# A Helical Minibinder Against a Chelatococcus DNA Transformation Protein

Target sequence: MRDADDIAELFAPFRPVGIRRMFGGLGIYAEGKMFALAVDGEVYLKTDAAFAEALGHLGSRPFAYARKDGRVVTLSYWLLPDAAYDEPDMLADLSARALSIAGARP

Starting binder sequence: SPAEAAQRRFDAGMGEWEDHVNRTERAEQAGEKSPETIERLFERGDRMFERVIEQQLEDQEAIARAAQ

The target was a DNA transformation protein from Chelatococcus, or possibly one domain of it. Its site, formed by strands and loops, combined nonpolar and aromatic residues (Met22, Met34, Tyr65, Val73, Leu75, Tyr77) with basic ones (Arg20, Lys33, Lys46, Arg67, Arg71, Arg105). The 68-residue binder met this surface with two helices.

All structures and outcomes described here were computed, and none was measured. Each variant carried one binder mutation and was compared with the working design, the best up to that point.

## 1. Valine 52 to threonine

Mutating valine 52 to threonine, in helix 2, was predicted to destabilize the complex. Neither residue made lasting contact with the target, so the interface offered no explanation. The added hydroxyl may have disturbed the binder's own packing.

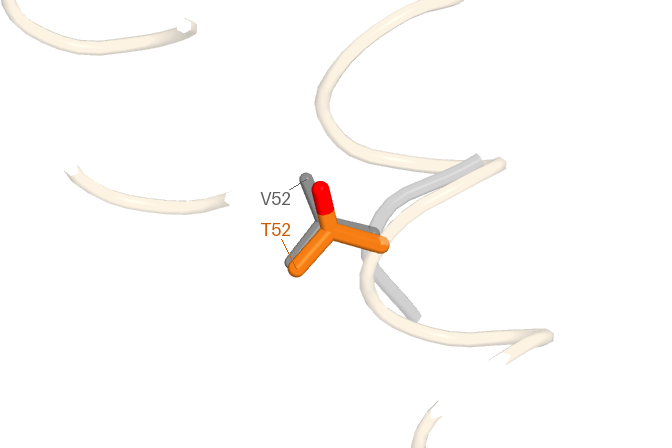
Valine 52 to threonine, with the old side chain gray and the new one orange; target residues, blue in the close-ups, are too distant to appear here. The close-ups each come from a single predicted structure, whose polar contacts are dashed; a bond that most other predictions lack is treated as absent in the text.

## 2. Asparagine 22 to glutamate

With asparagine 22 changed to glutamate, predicted affinity decreased sharply, and the binder could not be placed reliably. Asn22, in helix 1, had hydrogen-bonded to the backbone of the target's Gly32. Glutamate is longer and cannot donate a hydrogen bond, and either difference may have spoiled that fit.

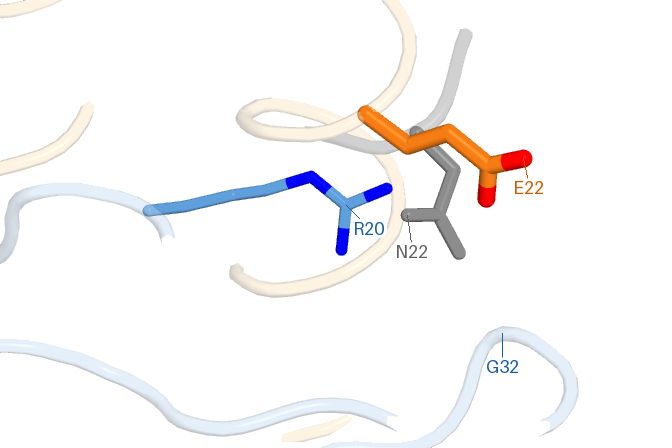
Asparagine 22 to glutamate, with target Arg20 and Gly32.

## 3. Glutamine 60 to serine

The mutation of glutamine 60 to serine was strongly disfavored by the calculation. From helix 2, Gln60 had rested against target Val73 and hydrogen-bonded to Thr74, including its backbone. Serine was probably too short to reach that strand, and the variant's binding mode was uncertain.

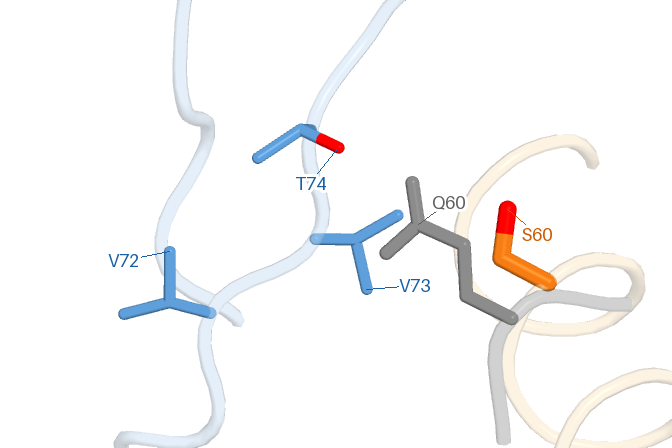
Glutamine 60 to serine, with target Val72, Val73 and Thr74.

## 4. Glutamate 61 to phenylalanine

Changing glutamate 61 to phenylalanine was expected to hurt considerably. Glu61, in helix 2, had formed a salt bridge with target Arg71, whereas the variant gave no dependable model of the complex. A bulky, uncharged ring appeared ill suited to this polar position.

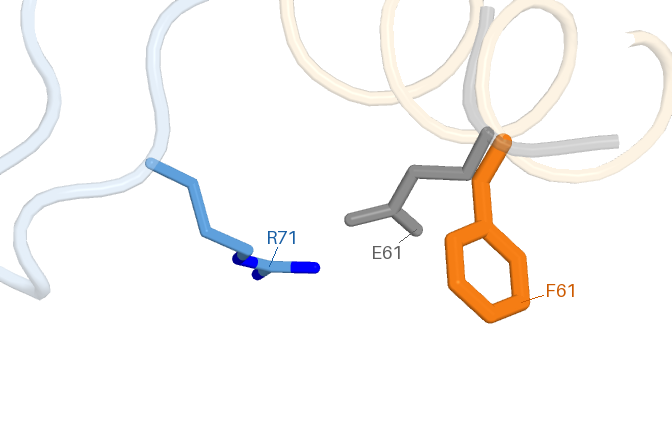
Glutamate 61 to phenylalanine, laid onto the earlier pose beside target Arg71.

## 5. Glutamate 50 to threonine

For glutamate 50 to threonine, predicted binding was much weaker, with no well-defined placement. Glu50, in helix 2, had paired with target Arg67. Threonine removed the charge, but it is also short and branched near the backbone, which helices tolerate poorly, so the lost salt bridge was not necessarily the cause.

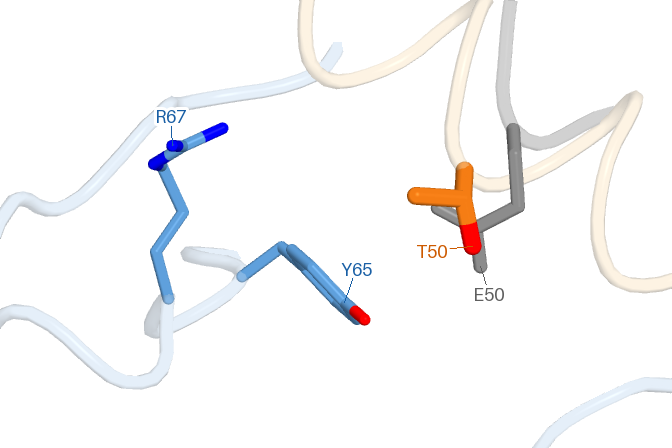
Glutamate 50 to threonine, with target Tyr65 and Arg67.

## 6. Phenylalanine 10 to serine

Mutating phenylalanine 10 to serine was predicted to destabilize the complex severely. The Phe10 ring, in helix 1, had lain against target Leu75 and Tyr77. A small polar residue presumably left that patch uncovered, and the calculation found no convincing arrangement of the partners.

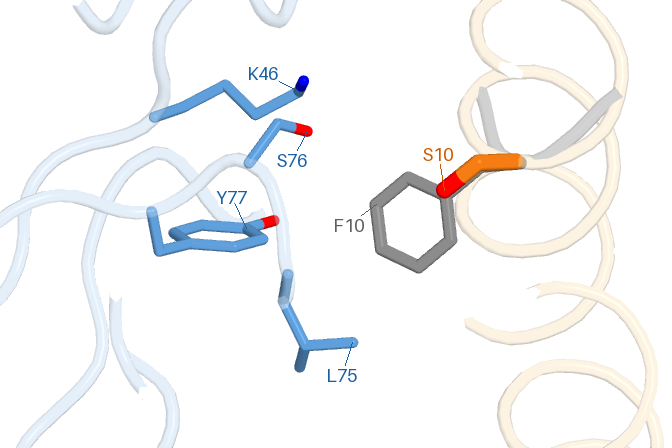
Phenylalanine 10 to serine, laid onto the earlier pose with target Lys46, Leu75, Ser76 and Tyr77.

## 7. Glutamate 18 to tyrosine

Predicted affinity decreased steeply on changing glutamate 18 to tyrosine. Glu18, in helix 1, had lain along target Lys33, formed salt bridges with it and Arg105, and hydrogen-bonded to the Met34 backbone. A large neutral ring probably could not sustain this network, and the binder's position became uncertain.

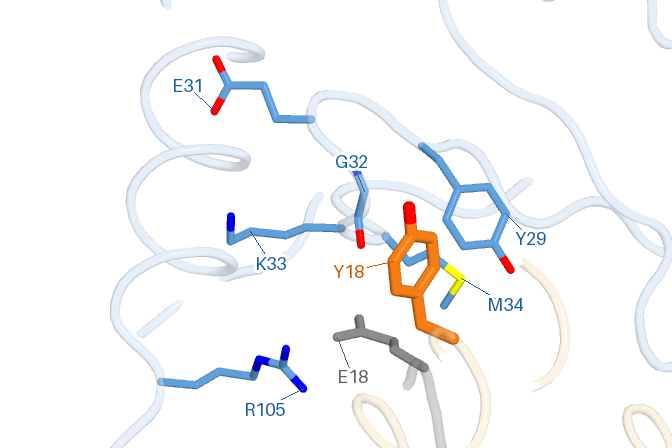
Glutamate 18 to tyrosine, with target residues including Lys33, Met34 and Arg105.

## 8. Glutamate 50 to glutamine

Changing glutamate 50 to glutamine left predicted binding about the same, and the mutation was not kept. The salt bridge to target Arg67 disappeared, and Gln50 only grazed Phe23. The charge therefore seemed dispensable, suggesting that threonine had suffered from its shape or its effect on the helix.

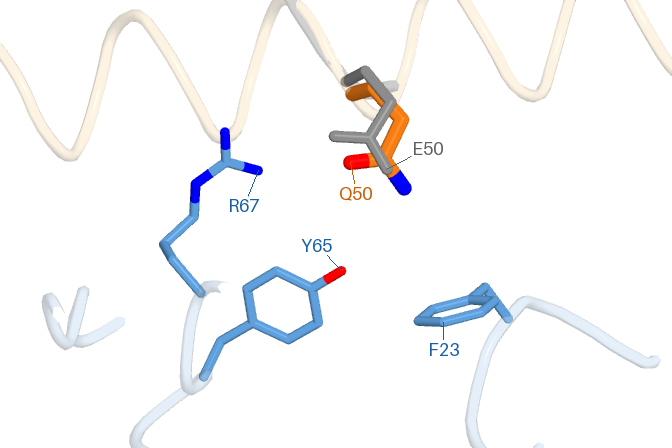
Glutamate 50 to glutamine, with target Phe23, Tyr65 and Arg67.

## 9. Methionine 14 to tryptophan

The calculation heavily disfavored methionine 14 to tryptophan and yielded no trustworthy complex. Met14, in helix 1, had fitted against target Tyr77 and Arg105. Methionine can bend to follow a surface, whereas the broad, rigid indole may have crowded these neighbors.

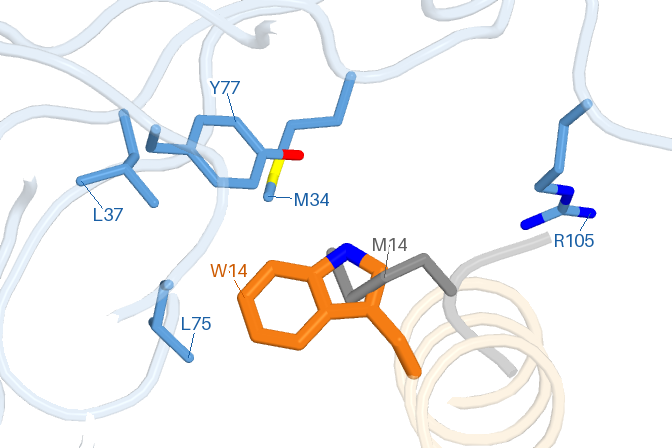
Methionine 14 to tryptophan, with target residues including Met34, Tyr77 and Arg105.

## 10. Glutamate 25 to lysine

Mutating glutamate 25 to lysine was expected to hurt badly. Glu25, in helix 1, had lain against target Arg20 and formed a salt bridge with it. The variant could not be positioned with confidence, plausibly because lysine brought a positive charge up against the arginine.

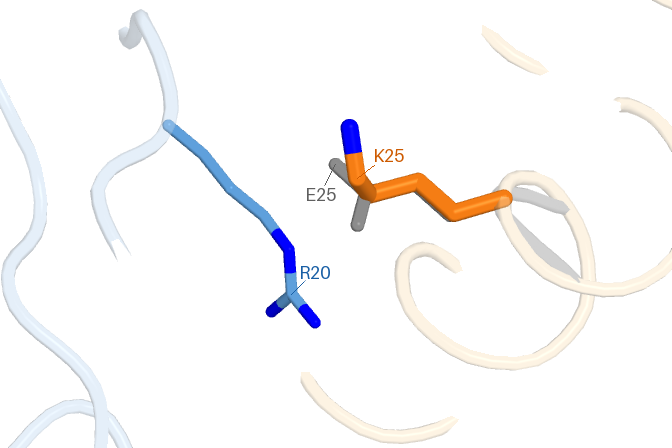
Glutamate 25 to lysine, laid onto the earlier pose beside target Arg20.

## 11. Glutamate 54 to arginine

With glutamate 54 changed to arginine, predicted affinity hardly moved, and the working design stood. The salt bridge from this helix 2 position to target Arg67 gave way to a glancing contact. Charge reversal was perhaps tolerated here because the flexible arginine could turn aside while the binder's Glu50 remained available to Arg67.

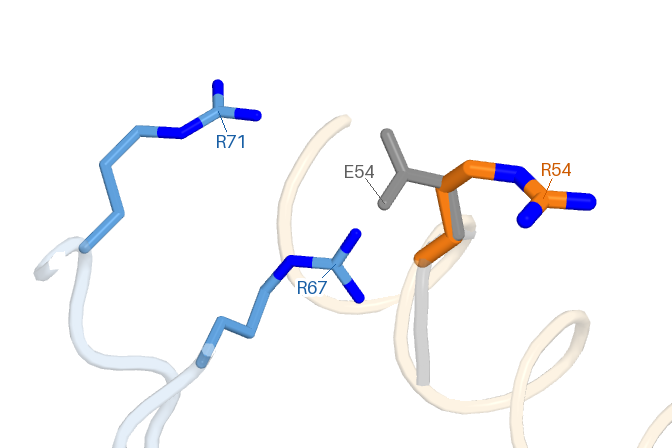
Glutamate 54 to arginine, with target Arg67 and Arg71.

## 12. Tryptophan 17 to phenylalanine

Mutating tryptophan 17 to phenylalanine was predicted to stabilize the complex, and this variant became the working design. Trp17, in helix 1, had pressed on target Met34, whereas Phe17 only brushed Met34 and Tyr29.

Nearby, the binder's Met14 gained packing against Met34, and its Glu28 formed a salt bridge with target Arg20. Binder Val21 lost contact with Arg20, and Glu50 lost its bridge to Arg67. The smaller ring may have helped by letting its neighbors settle against the target.

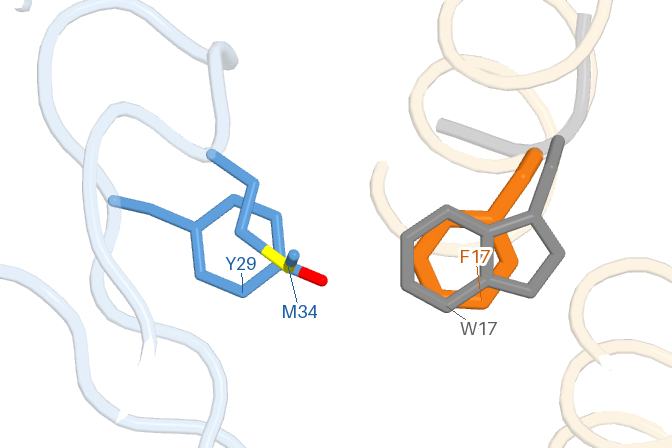
Tryptophan 17 to phenylalanine, with target Tyr29 and Met34.

## 13. Phenylalanine 10 to leucine

Predicted binding was far weaker after changing phenylalanine 10 to leucine. Where the ring had covered target Leu75 and Tyr77, leucine merely skimmed Leu75 and Ser76. Binder Met14 also lost Met34, and new packing by Ile53 on target Val73 and Gln56 on Leu75 did not compensate. Together with the serine variant, this suggested that position 10 needed an aromatic ring's size or flatness as well as nonpolar character.

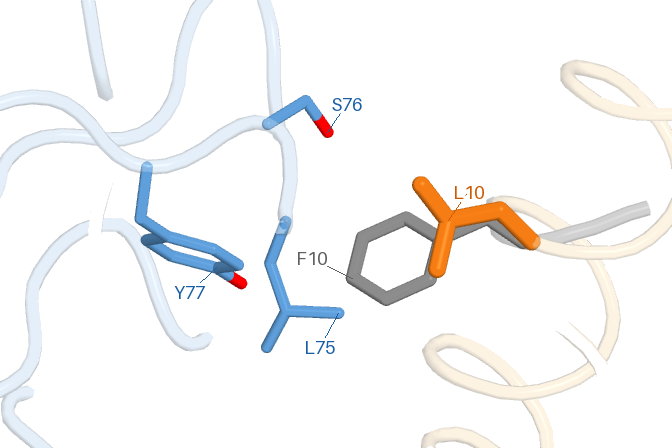
Phenylalanine 10 to leucine, with target Leu75, Ser76 and Tyr77.

## 14. Arginine 26 to glutamine

The calculation was essentially indifferent to arginine 26 to glutamine, which was not retained. Neither side chain at this helix 1 position engaged the target consistently, so there was apparently little to gain or lose.

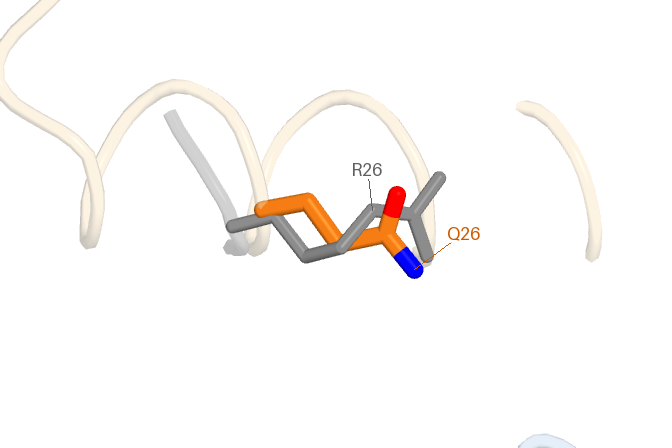
Arginine 26 to glutamine, with no target residue near enough to be drawn.

## 15. Aspartate 46 to glutamate

Changing aspartate 46 to glutamate was predicted to destabilize the complex greatly. Asp46, in helix 2, had lightly touched target Met22 and Phe23. Glu46 touched Arg21 and Met22 just as lightly, while binder Phe49 gained packing on Phe23. These contacts did not explain so large a loss, although the longer side chain may have fitted poorly beside the Phe23 loop.

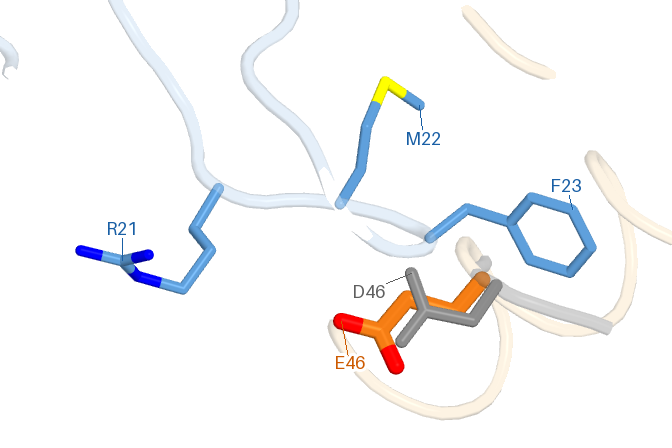
Aspartate 46 to glutamate, with target Arg21, Met22 and Phe23.

## 16. Leucine 57 to tryptophan

For leucine 57 to tryptophan, predicted affinity decreased drastically and no reliable binding mode emerged. Leu57, in helix 2, had nestled against target Arg67, Arg71 and Val73. The nonpolar stems of arginines can cradle a leucine, but the space was probably too small for an indole.

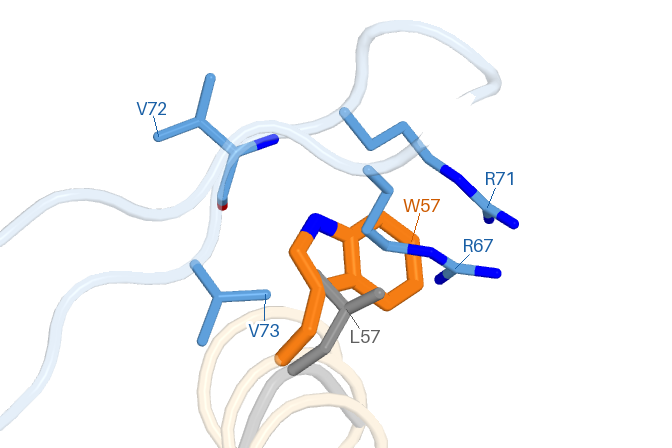
Leucine 57 to tryptophan, with target Arg67, Arg71, Val72 and Val73.

## 17. Glutamine 7 to glycine

Mutating glutamine 7 to glycine was expected neither to help nor to hurt appreciably, and it was not adopted. Gln7, early in helix 1, had hydrogen-bonded to target Ser76, while glycine made no persistent contact. That bond seemed to contribute little, perhaps because water could replace it.

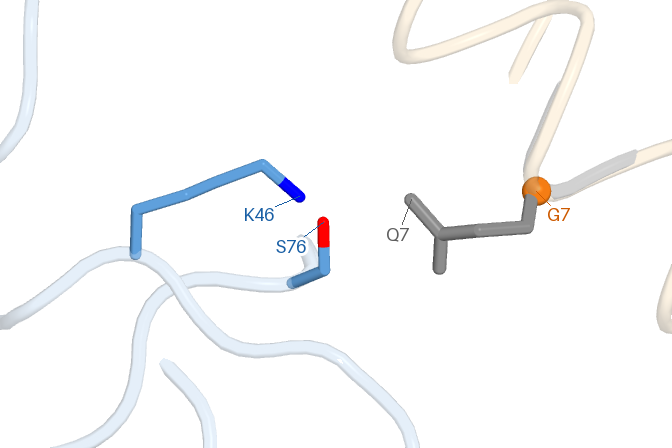
Glutamine 7 to glycine, with target Lys46 and Ser76.

## 18. Glutamate 25 to tyrosine

Predicted binding was stronger with glutamate 25 changed to tyrosine, and the mutation joined Phe17 in the working design. The salt bridge to target Arg20 was lost, but the ring lay against Arg20 and extended to Gly18, Tyr29 and Gly32. Glycines leave room for a flat ring, and aromatic faces associate well with arginine. This may explain why tyrosine suited a position where positively charged lysine had not.

The binder also shifted on the target. Its Phe10 exchanged Tyr77 for Val73, Met14 gained Leu75, and Phe17 gained Met22. Its Gln7 lost the hydrogen bond to Ser76, and Asp11 the salt bridge to Lys46. The predicted gain may thus have reflected the whole rearrangement.

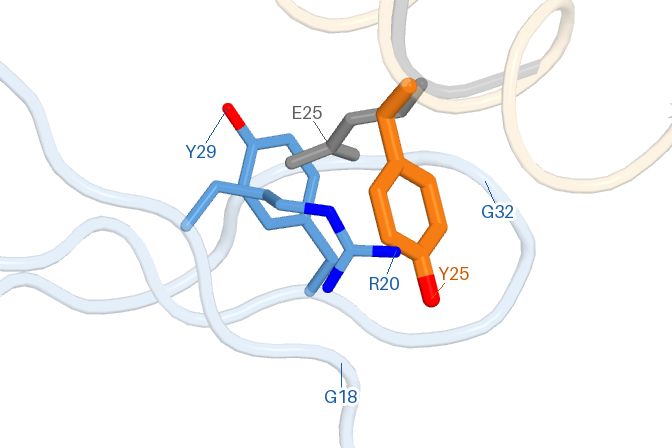
Glutamate 25 to tyrosine, with the old binder laid onto the new pose near target Gly18, Arg20, Tyr29 and Gly32.

## 19. Aspartate 11 to glutamate

Changing aspartate 11 to glutamate left predicted affinity largely unaltered, and the working design was retained. After the shift, Asp11 in helix 1 had no regular partner, and the longer glutamate only just reached target Pro106, apparently too slight a contact to matter.

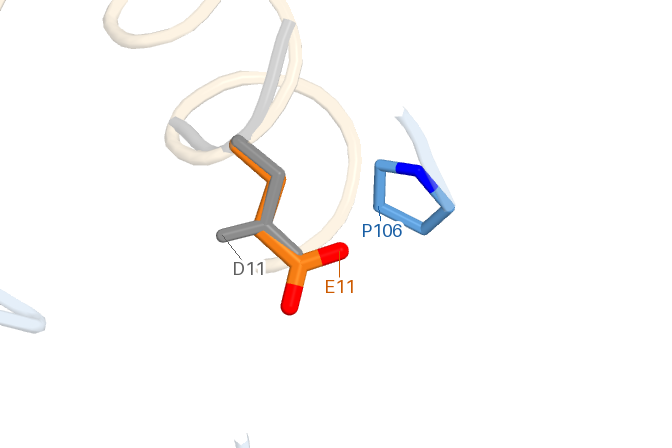
Aspartate 11 to glutamate, with target Pro106.

## The resulting design

The best design carried tryptophan 17 to phenylalanine and glutamate 25 to tyrosine. Its interface was modelled with confidence, and the calculation favored it far above the starting binder.

Final binder sequence: SPAEAAQRRFDAGMGEFEDHVNRTYRAEQAGEKSPETIERLFERGDRMFERVIEQQLEDQEAIARAAQ

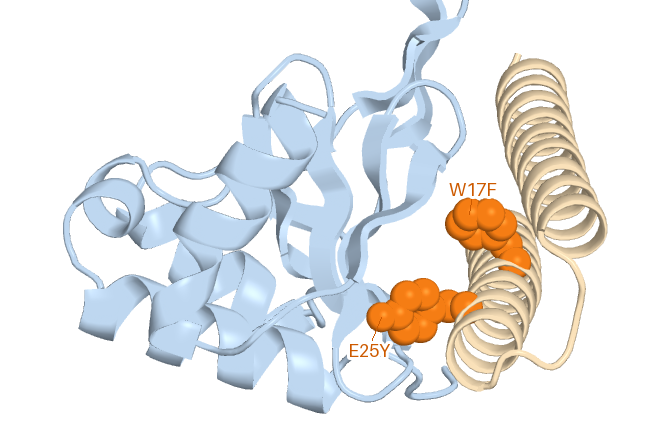
The whole final complex, with the target pale blue, the binder pale orange and the side chains that differ from the start as orange spheres.

## What the predictions favored at this site

The predictions favored closely fitted aromatic and nonpolar side chains. In the final model, binder Phe10 met target Val73, Met14 met Leu75, Phe17 met Met22 and Phe23, and Tyr25 covered the patch around Arg20. From helix 2, Leu57 lay against Arg67, Arg71 and Val73, while the untested Phe49 and Ile53 flanked Tyr65. Size appeared to matter in both directions: serine and leucine at position 10 were disfavored, as was tryptophan at 14, 17 and 57.

Among the binder's polar residues, the predictions favored keeping Glu18, Asn22 and Asp46. These ended with Glu18 bonded to target Lys46 and Tyr77, Asn22 to the Met34 backbone, and Asp46 to the Phe23 backbone. Binder Asp19 and Glu28 paired with Arg105 and Arg20, respectively. Gln60 and Glu61 were sensitive in the starting pose but were not among the final contacts, a reminder that most mutations were tested before the shift.

Salt bridges to target Arg67 seemed individually expendable, and positions 7, 11 and 26 tolerated the substitutions tried. Besides misfitting bulk, the changes to avoid were a positive charge facing Arg20, a longer acid at position 22 or 46, and threonine at position 50 or 52.